Redesigning a minibinder for PstB 1

The starting design is a helical minibinder of 77 residues. Its target is phosphate import ATP-binding protein PstB 1 from Symbiobacterium thermophilum.

Target sequence: MDLYYGSYRALRSISLEIPANRVTALIGPSGCGKSSFLRCLNRMNDLIPGARVEGTITLDGADIYAPGVDVVALRRRVGMVFQRPNPFPMSIYDNVAYGPRIHGERRKAVLDEIVEQSLRGAALWDEVKDRLHRSALGLSGGQQQRLCIARSLAVKPEVLLMDEPASALDPISTAKIEELIRELRAQYSIVIVTHNMQQAARISDYTAFFLSGELIEHGPTGTIFTNPKDQRTEDYITGRFG

Starting binder sequence: SSDEEAPRKKVEKLILKEIEVYLEQEDAERLRELFYVLLVHWDVDDEFLRDMEELLKKTDNKRMREIFEKFKRQVLQ

This is the structural model for those sequences.
Amino acid sequence: MDLYYGSYRALRSISLEIPANRVTALIGPSGCGKSSFLRCLNRMNDLIPGARVEGTITLDGADIYAPGVDVVALRRRVGMVFQRPNPFPMSIYDNVAYGPRIHGERRKAVLDEIVEQSLRGAALWDEVKDRLHRSALGLSGGQQQRLCIARSLAVKPEVLLMDEPASALDPISTAKIEELIRELRAQYSIVIVTHNMQQAARISDYTAFFLSGELIEHGPTGTIFTNPKDQRTEDYITGRFG
Amino acid sequence: SSDEEAPRKKVEKLILKEIEVYLEQEDAERLRELFYVLLVHWDVDDEFLRDMEELLKKTDNKRMREIFEKFKRQVLQ
Repeated sequence: MDLYYGSYRALRSISLEIPANRVTALIGPSGCGKSSFLRCLNRMNDLIPGARVEGTITLDGADIYAPGVDVVALRRRVGMVFQRPNPFPMSIYDNVAYGPRIHGERRKAVLDEIVEQSLRGAALWDEVKDRLHRSALGLSGGQQQRLCIARSLAVKPEVLLMDEPASALDPISTAKIEELIRELRAQYSIVIVTHNMQQAARISDYTAFFLSGELIEHGPTGTIFTNPKDQRTEDYITGRFG
Repeated sequence: SSDEEAPRKKVEKLILKEIEVYLEQEDAERLRELFYVLLVHWDVDDEFLRDMEELLKKTDNKRMREIFEKFKRQVLQ
């Protein structure tokens, strides 16, 4: 696939298969294209004026850029977690329940179950179960991030995209997010953008290295970090540039 | 709007203030992130969309208004 901003070719002939129920880490220097690639996978780039994608991106064999694709349905199937938590300014319960509610679920008992299961799936339930109707804005940054994950889980996605999900968090919260990602891969396909090589090595099954809008190398994480085939990959992960 | 919508309208007023901050900061990325979250997790009605449009008309930033027009098109699909 290619990505253009006007006449500028930001991503250059990227071909990558993302295995189901695995964690794939995208690494590379700032401006390399890893976040731009991530955002193509659920068409978040549709919100960028002048952005267009050439080539094919498929989900379960279906081209996500085909004519007539229901983008709202796609974005429910392919969830997105941003670097900074973005809970709505309302209760913990409502942050999780509102998505299922607007998509047709109005029965309180069913919504209560969805909220509990989503918060358990994000490893947050036991921390907040006695205060679900309190404002989400009162949570710590790490708790807010896990709430945003729970909000995504509530609409039953297949893929979770994460753009530096722990970079703004303290070490304890970072460890909780990393453990959560390892647990979620049993049910979800996960693609994560990170500049933290140690994080990529700890949590991912596959790693893809991007440089200057190109995919330089990808493969099993252990192989990439111990025996990369491209000198540029080795130089990046060893820090020889600086 | 009905009394049952008043808490929703209070939340939307706070979201409009958040949009205003992003417009002042010229933070296109945060604006797009907010619009993405609204497209997936919020029921954007005509009143809320009009309120957003009025905020976007006040900015001189053509790029920010183009981002809103792409969002608006997707809401109206």

All interfaces here are predicted, and all changes in binding are computed from them rather than measured.

The binder's second helix supplies most of the interface. Its Glu29 forms a salt bridge with target Arg39, its Tyr36 lies among target Met44, Arg75, Met80 and Phe82, and its far end covers target Phe88. Helix 1 leans on target Pro89, while helix 4 runs past target Leu47, Ile48 and Pro49. Each round makes substitutions in the parent, the best binder so far, and is judged against it.

1. Histidine 41 to phenylalanine comes with tryptophan 42 to tyrosine. The histidine, ending helix 2, touches target Phe88 and Arg151; the tryptophan, in the following loop, touches target Phe88, Met90 and Tyr98. Predicted affinity increases, and this design becomes the parent. Phe41 additionally reaches target Ser152 and Val155, while Tyr42 keeps Met90 and Tyr98. A nonpolar ring at 41 probably suits this largely hydrophobic patch, though the round cannot separate the substitutions.

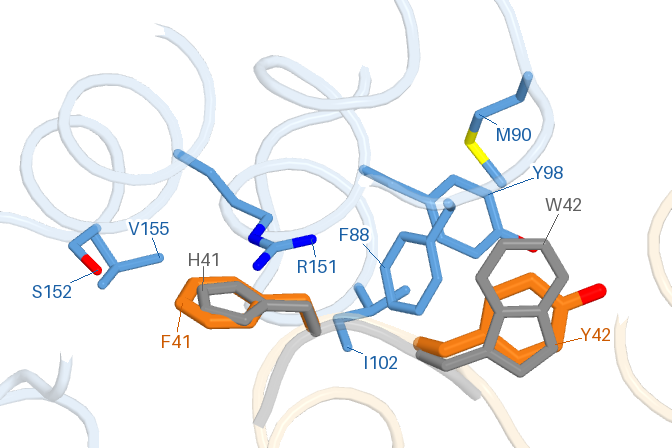
Histidine 41 to phenylalanine and tryptophan 42 to tyrosine, with old side chains gray, new ones orange, and target residues including Phe88, Tyr98 and Arg151 blue. Here and below, any dashes link polar atoms that lie close in one sampled model; the discussion ignores those that don't recur across predictions.

2. The substitutions are arginine 8 to lysine in helix 1, valine 37 to threonine in helix 2 and isoleucine 67 to methionine in helix 4. Arg8 hydrogen-bonds to target Tyr98, Val37 meets target Phe88 and Arg151, and Ile67 meets target Pro49. Predicted affinity is essentially unchanged, so the parent stays. Thr37 trades Arg151 for a hydrogen bond to target Asn86, while Lys8 and Met67 only graze the target. Gains and losses may cancel.

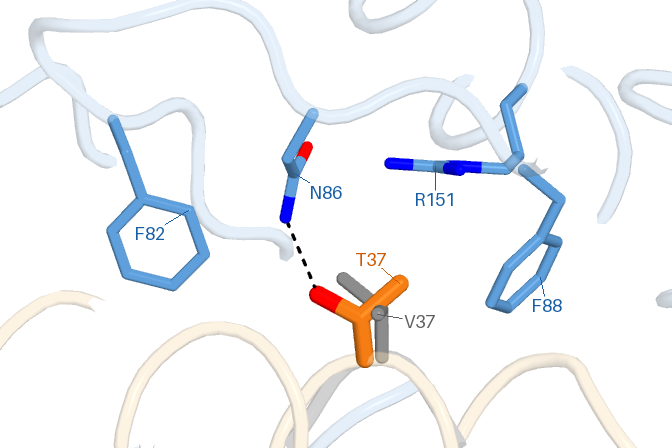
Valine 37 to threonine, beside target Asn86, Phe88 and Arg151.

3. Valine 37 to threonine and isoleucine 67 to methionine now accompany arginine 63 to phenylalanine. Arg63, in helix 4, only brushes target Pro49. The variant is expected to bind about as well as the parent and is set aside. Phe63 rests against target Ile48 and Pro49, Met67 adds target Leu47, and Thr37 again bonds to target Asn86. Backbone hydrogen bonds lost elsewhere may offset these additions.

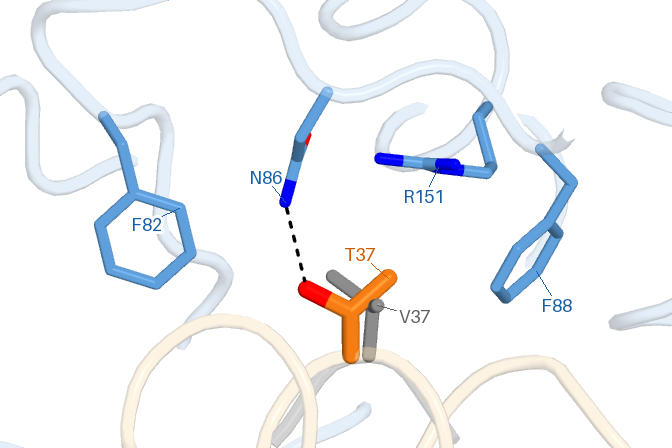
Valine 37 to threonine, with target Phe82, Asn86 and Phe88.

4. Arginine 32 to leucine changes a helix 2 residue lying against target Leu47 and Ile48. Predicted affinity increases slightly, and the substitution is carried forward. Leu32 keeps both neighbors and adds target Met44. These greasy side chains plausibly prefer an uncharged, hydrophobic partner.

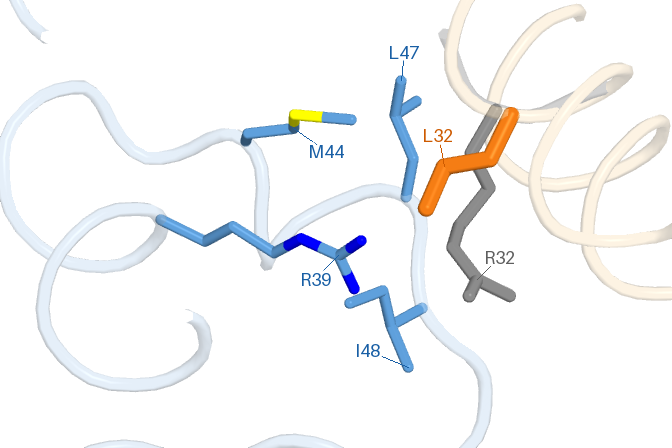
Arginine 32 to leucine, near target Met44, Leu47 and Ile48.

5. Glutamate 29 to tyrosine replaces the helix 2 residue paired with target Arg39. The result is expected to be a weaker binder and is dropped. Tyr29 hardly reaches Arg39, and binder Arg30 loses its hydrogen bonds to the backbone of target Arg84 and Pro85. Removing the salt bridge likely loosens this end of the helix.

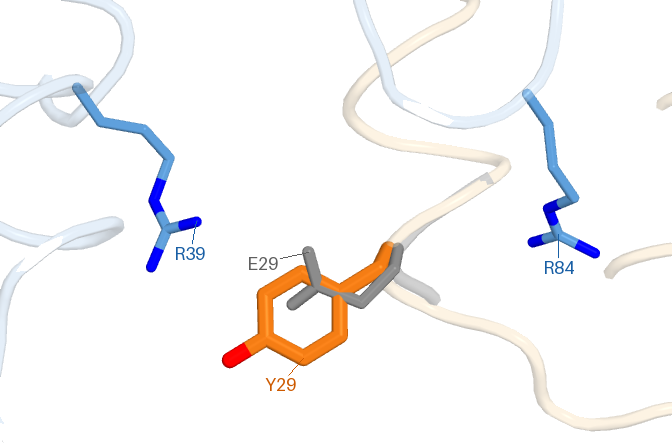
Glutamate 29 to tyrosine, with target Arg39 and Arg84.

6. Tyrosine 36 to methionine alters the middle of helix 2, where the tyrosine hydrogen-bonds to target Asn42 and contacts target Met44, Arg75, Met80 and Phe82. Predicted affinity holds about level, and the parent remains. Met36 gives up Asn42 and Met80 but picks up target Leu47, suggesting that nonpolar bulk matters more here than the hydroxyl.

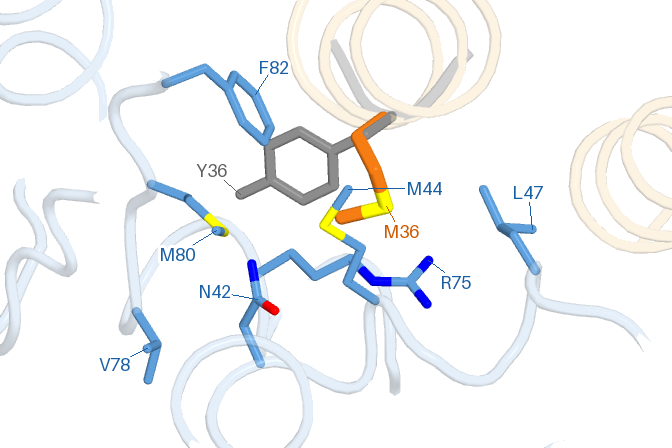
Tyrosine 36 to methionine, among target Asn42, Met44, Arg75 and Phe82.

7. This round combines proline 7 to lysine, isoleucine 67 to methionine and glutamine 74 to glutamate. Pro7 has no lasting target contact, Ile67 touches target Pro49, and Gln74, in helix 4, hydrogen-bonds to target Arg75. The design is expected to be a stronger binder, and all three substitutions enter the parent. Glu74 forms a salt bridge with Arg75 and touches target Leu47, although it sits near the like charge of target Asp46. Met67 keeps Pro49, and Lys7 finds no steady partner. The salt bridge is a plausible cause, but it is not tested alone.

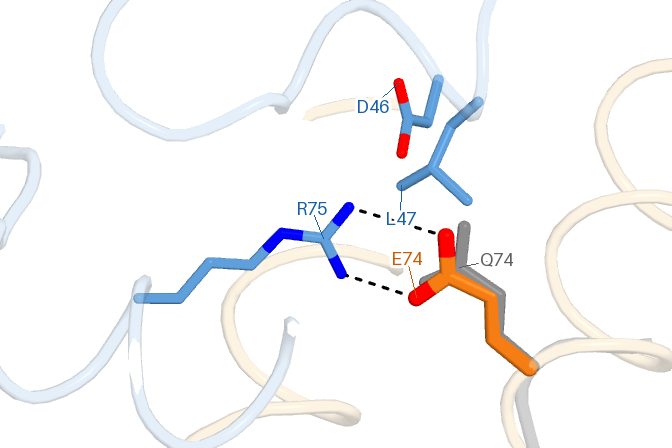
Glutamine 74 to glutamate, beside target Asp46, Leu47 and Arg75.

8. Arginine 8 to lysine, on its own, replaces a hydrogen-bond partner of target Tyr98. Predicted affinity scarcely moves, and the parent is kept. The shorter lysine only skims Tyr98, so that bond appears to contribute little.

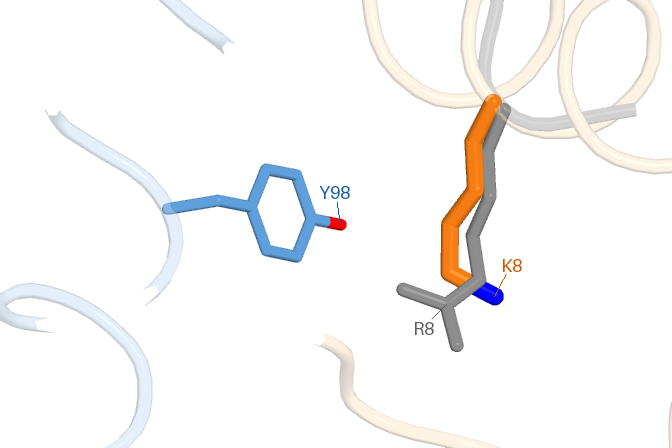
Arginine 8 to lysine, with target Tyr98.

9. Tyrosine 36 to phenylalanine is paired with valine 37 to threonine. Tyr36 hydrogen-bonds to the backbone of target Met80, and Val37 lies against target Phe88 and Arg151. Expected binding is similar, so neither is adopted. Phe36 loses that bond but stays against target Met44 and Arg75, while Thr37 bonds to target Asn86. These near matches in shape probably preserve most of the fit.

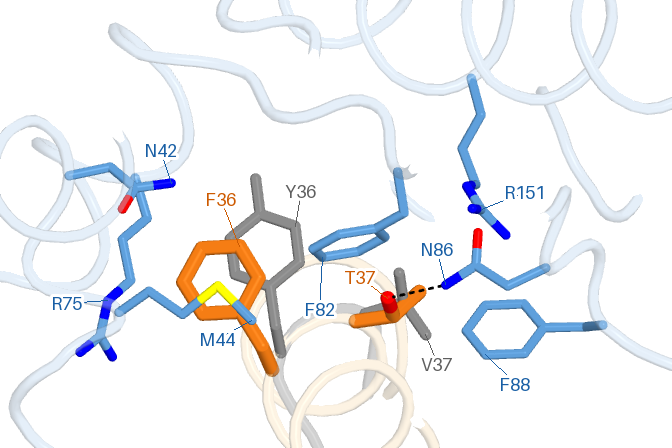
Tyrosine 36 to phenylalanine and valine 37 to threonine, near target Met44, Arg75, Asn86 and Phe88.

10. Leucine 14 to tryptophan, phenylalanine 41 to arginine and aspartate 43 to leucine arrive together. Leu14 touches target Pro89, Phe41 sits among target Phe88, Arg151, Ser152 and Val155, and the loop residue Asp43 grazes target Tyr98 and Ile102. Predicted affinity decreases, and the parent stands. Trp14 adds target Leu137 and Leu43 remains peripheral, but Arg41 retains only Arg151, another positive charge. Repulsion and lost packing at 41 are likely contributors, though the other substitutions may share responsibility.

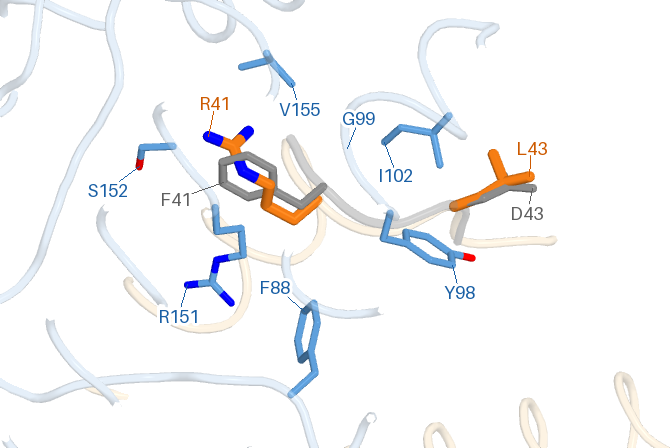
Phenylalanine 41 to arginine and aspartate 43 to leucine, with target Phe88, Tyr98, Ile102 and Arg151.

11. Phenylalanine 41 to histidine and tyrosine 42 to tryptophan restore the starting residues, alongside leucine 55 to valine in helix 3. Phe41 occupies the patch by target Arg151, Tyr42 touches target Met90 and Tyr98, and Leu55 has no steady target contact. The variant is expected to be a slightly weaker binder and is not kept. His41 misses target Ser152, Trp42 adds target Phe88, and Val55 stays off the interface. The more polar ring at 41 may suit its surroundings less well.

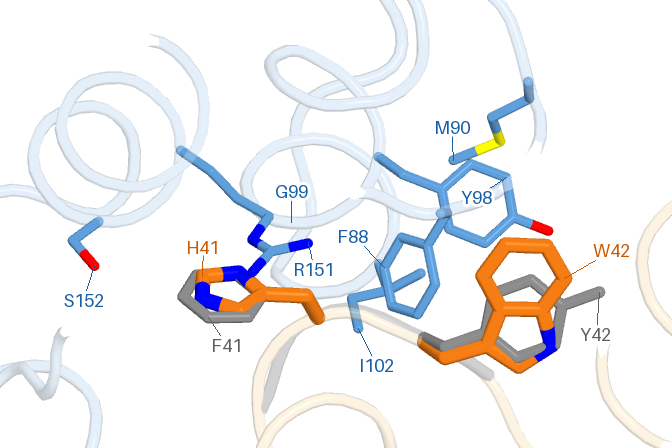
Phenylalanine 41 to histidine and tyrosine 42 to tryptophan, near target Phe88, Met90, Tyr98 and Ser152.

12. Methionine 52 to isoleucine changes a helix 3 residue with no consistent target contact. Predicted affinity is about the same, leaving the parent in place. Ile52 is likewise out of contact, which probably explains the indifference.

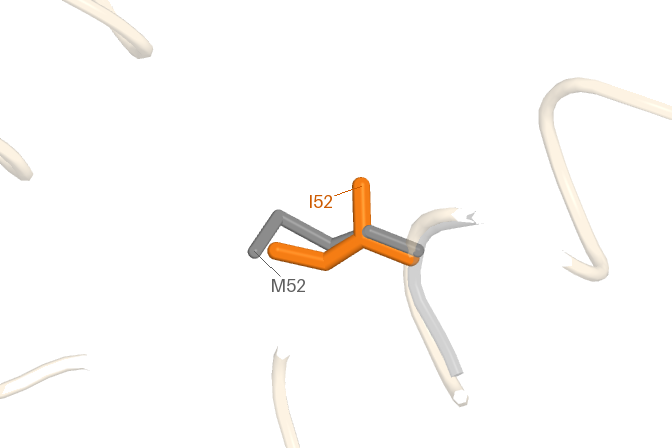
Methionine 52 to isoleucine, with no target residue near enough to draw.

13. Tyrosine 42 to tryptophan is made alone, at the loop position against target Met90 and Tyr98. The design is expected to be a comparable binder, and Tyr42 stays. Trp42 keeps both contacts and adds target Phe88. Either ring seems to serve, which points toward position 41 as the source of the changes in rounds 1 and 11, although Val55 could matter in the latter.

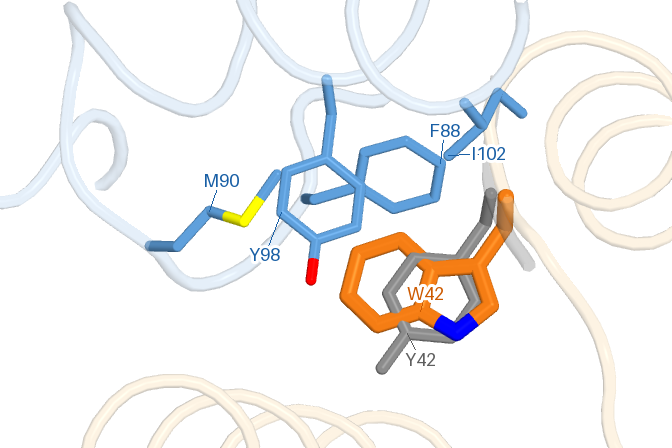
Tyrosine 42 to tryptophan, beside target Phe88, Met90 and Tyr98.

14. Tyrosine 42 to isoleucine puts a branched side chain where the ring meets target Met90 and Tyr98. Predicted affinity decreases, so the substitution is discarded. Ile42 touches target Phe88 and Tyr98 but loses Met90, and binder Val11 and Val37 lose contact with target Pro89 and Arg151, respectively. A broad aromatic ring seems to span this surface better.

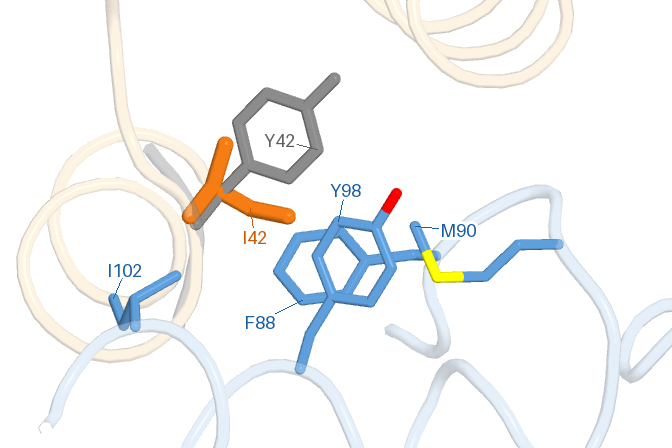
Tyrosine 42 to isoleucine, with target Phe88, Met90 and Tyr98.

15. Arginine 8 to lysine and valine 37 to threonine return as a pair. Arg8 bonds to target Tyr98, and Val37 contacts target Phe88 and Arg151. There is no clear change in predicted affinity, and the parent continues. Lys8 again makes only glancing contact, and Thr37 exchanges Arg151 for target Asn86. Its new hydrogen bond may merely repay the cost of taking a hydroxyl out of water.

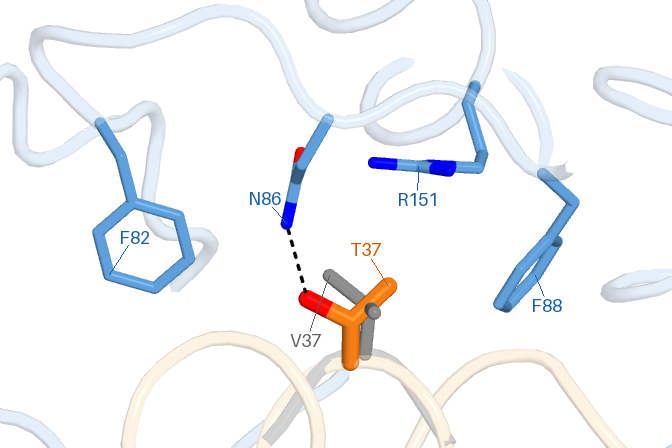
Valine 37 to threonine, near target Asn86, Phe88 and Arg151.

16. Tyrosine 36 to phenylalanine removes only the hydroxyl from the residue bonded to the backbone of target Met80. Predicted affinity stays roughly level, and the parent keeps its tyrosine. Phe36 lacks the bond but still nestles among target Asn42, Met44, Arg75, Met80 and Phe82. As with methionine, filling the space appears sufficient.

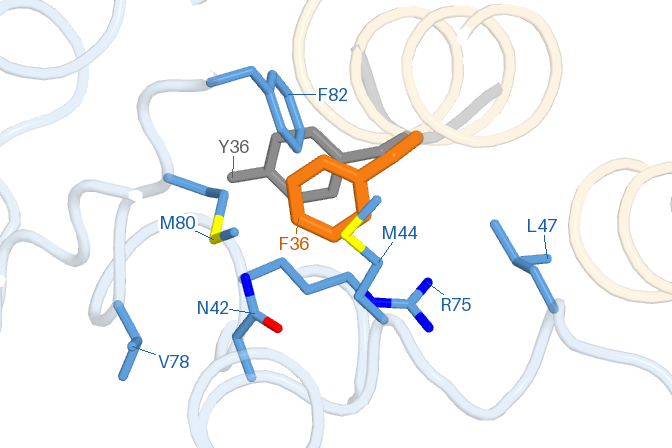
Tyrosine 36 to phenylalanine, among target Met44, Arg75, Met80 and Phe82.

17. Valine 37 to histidine comes with arginine 63 to methionine. Val37 touches target Phe88 and Arg151, and Arg63 now rests on target Pro49. This variant is expected to be a weaker binder and is not retained. Met63 keeps Pro49, while His37 adds target Phe82 and hydrogen-bonds to target Asn86 and Arg151. However, binder Glu29 loses its salt bridge and binder Tyr36 loses target Met44. The larger histidine may displace helix 2, though its effect is not isolated.

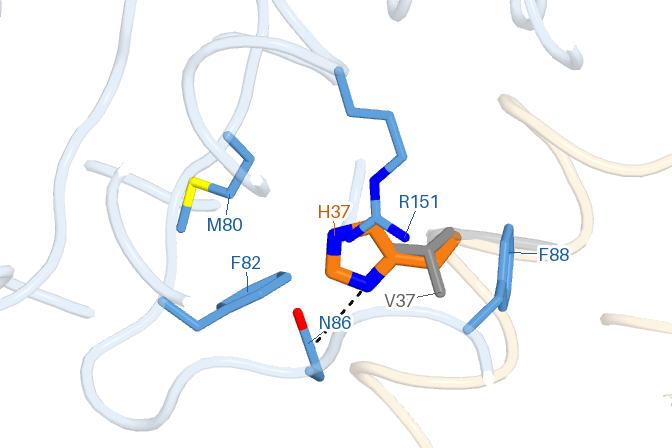
Valine 37 to histidine, with target Phe82, Asn86, Phe88 and Arg151.

The best design is the parent from round 7, which is expected to be a far stronger binder than the start. It carries Lys7, Leu32, Phe41, Tyr42, Met67 and Glu74.

Final binder sequence: SSDEEAKRKKVEKLILKEIEVYLEQEDAERLLELFYVLLVFYDVDDEFLRDMEELLKKTDNKRMREMFEKFKREVLQ

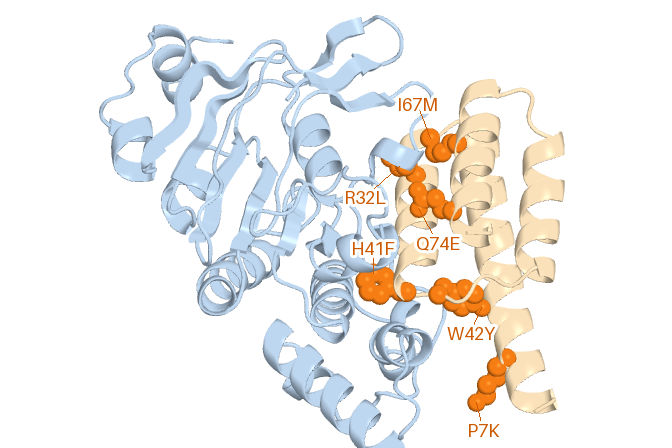
The final complex, with the target pale blue, the binder pale orange and side chains that differ from the start as orange spheres.

Against this target, the predictions favor a largely hydrophobic face along binder helix 2 and the following loop. That means leucine at 32 against target Met44, Leu47 and Ile48, phenylalanine at 41 beside target Phe88 and Val155, and tyrosine or tryptophan at 42 across target Met90 and Tyr98. Binder position 36 accepts tyrosine, phenylalanine or methionine, and 37 accepts the compact valine or threonine. Around this core, the favored design pairs glutamates at 29 and 74 with target Arg39 and Arg75.

The predictions argue against giving up the charge at binder position 29 or the ring at 42. Less certainly, because the evidence comes from combined substitutions, they also disfavor arginine at 41 and histidine at 37.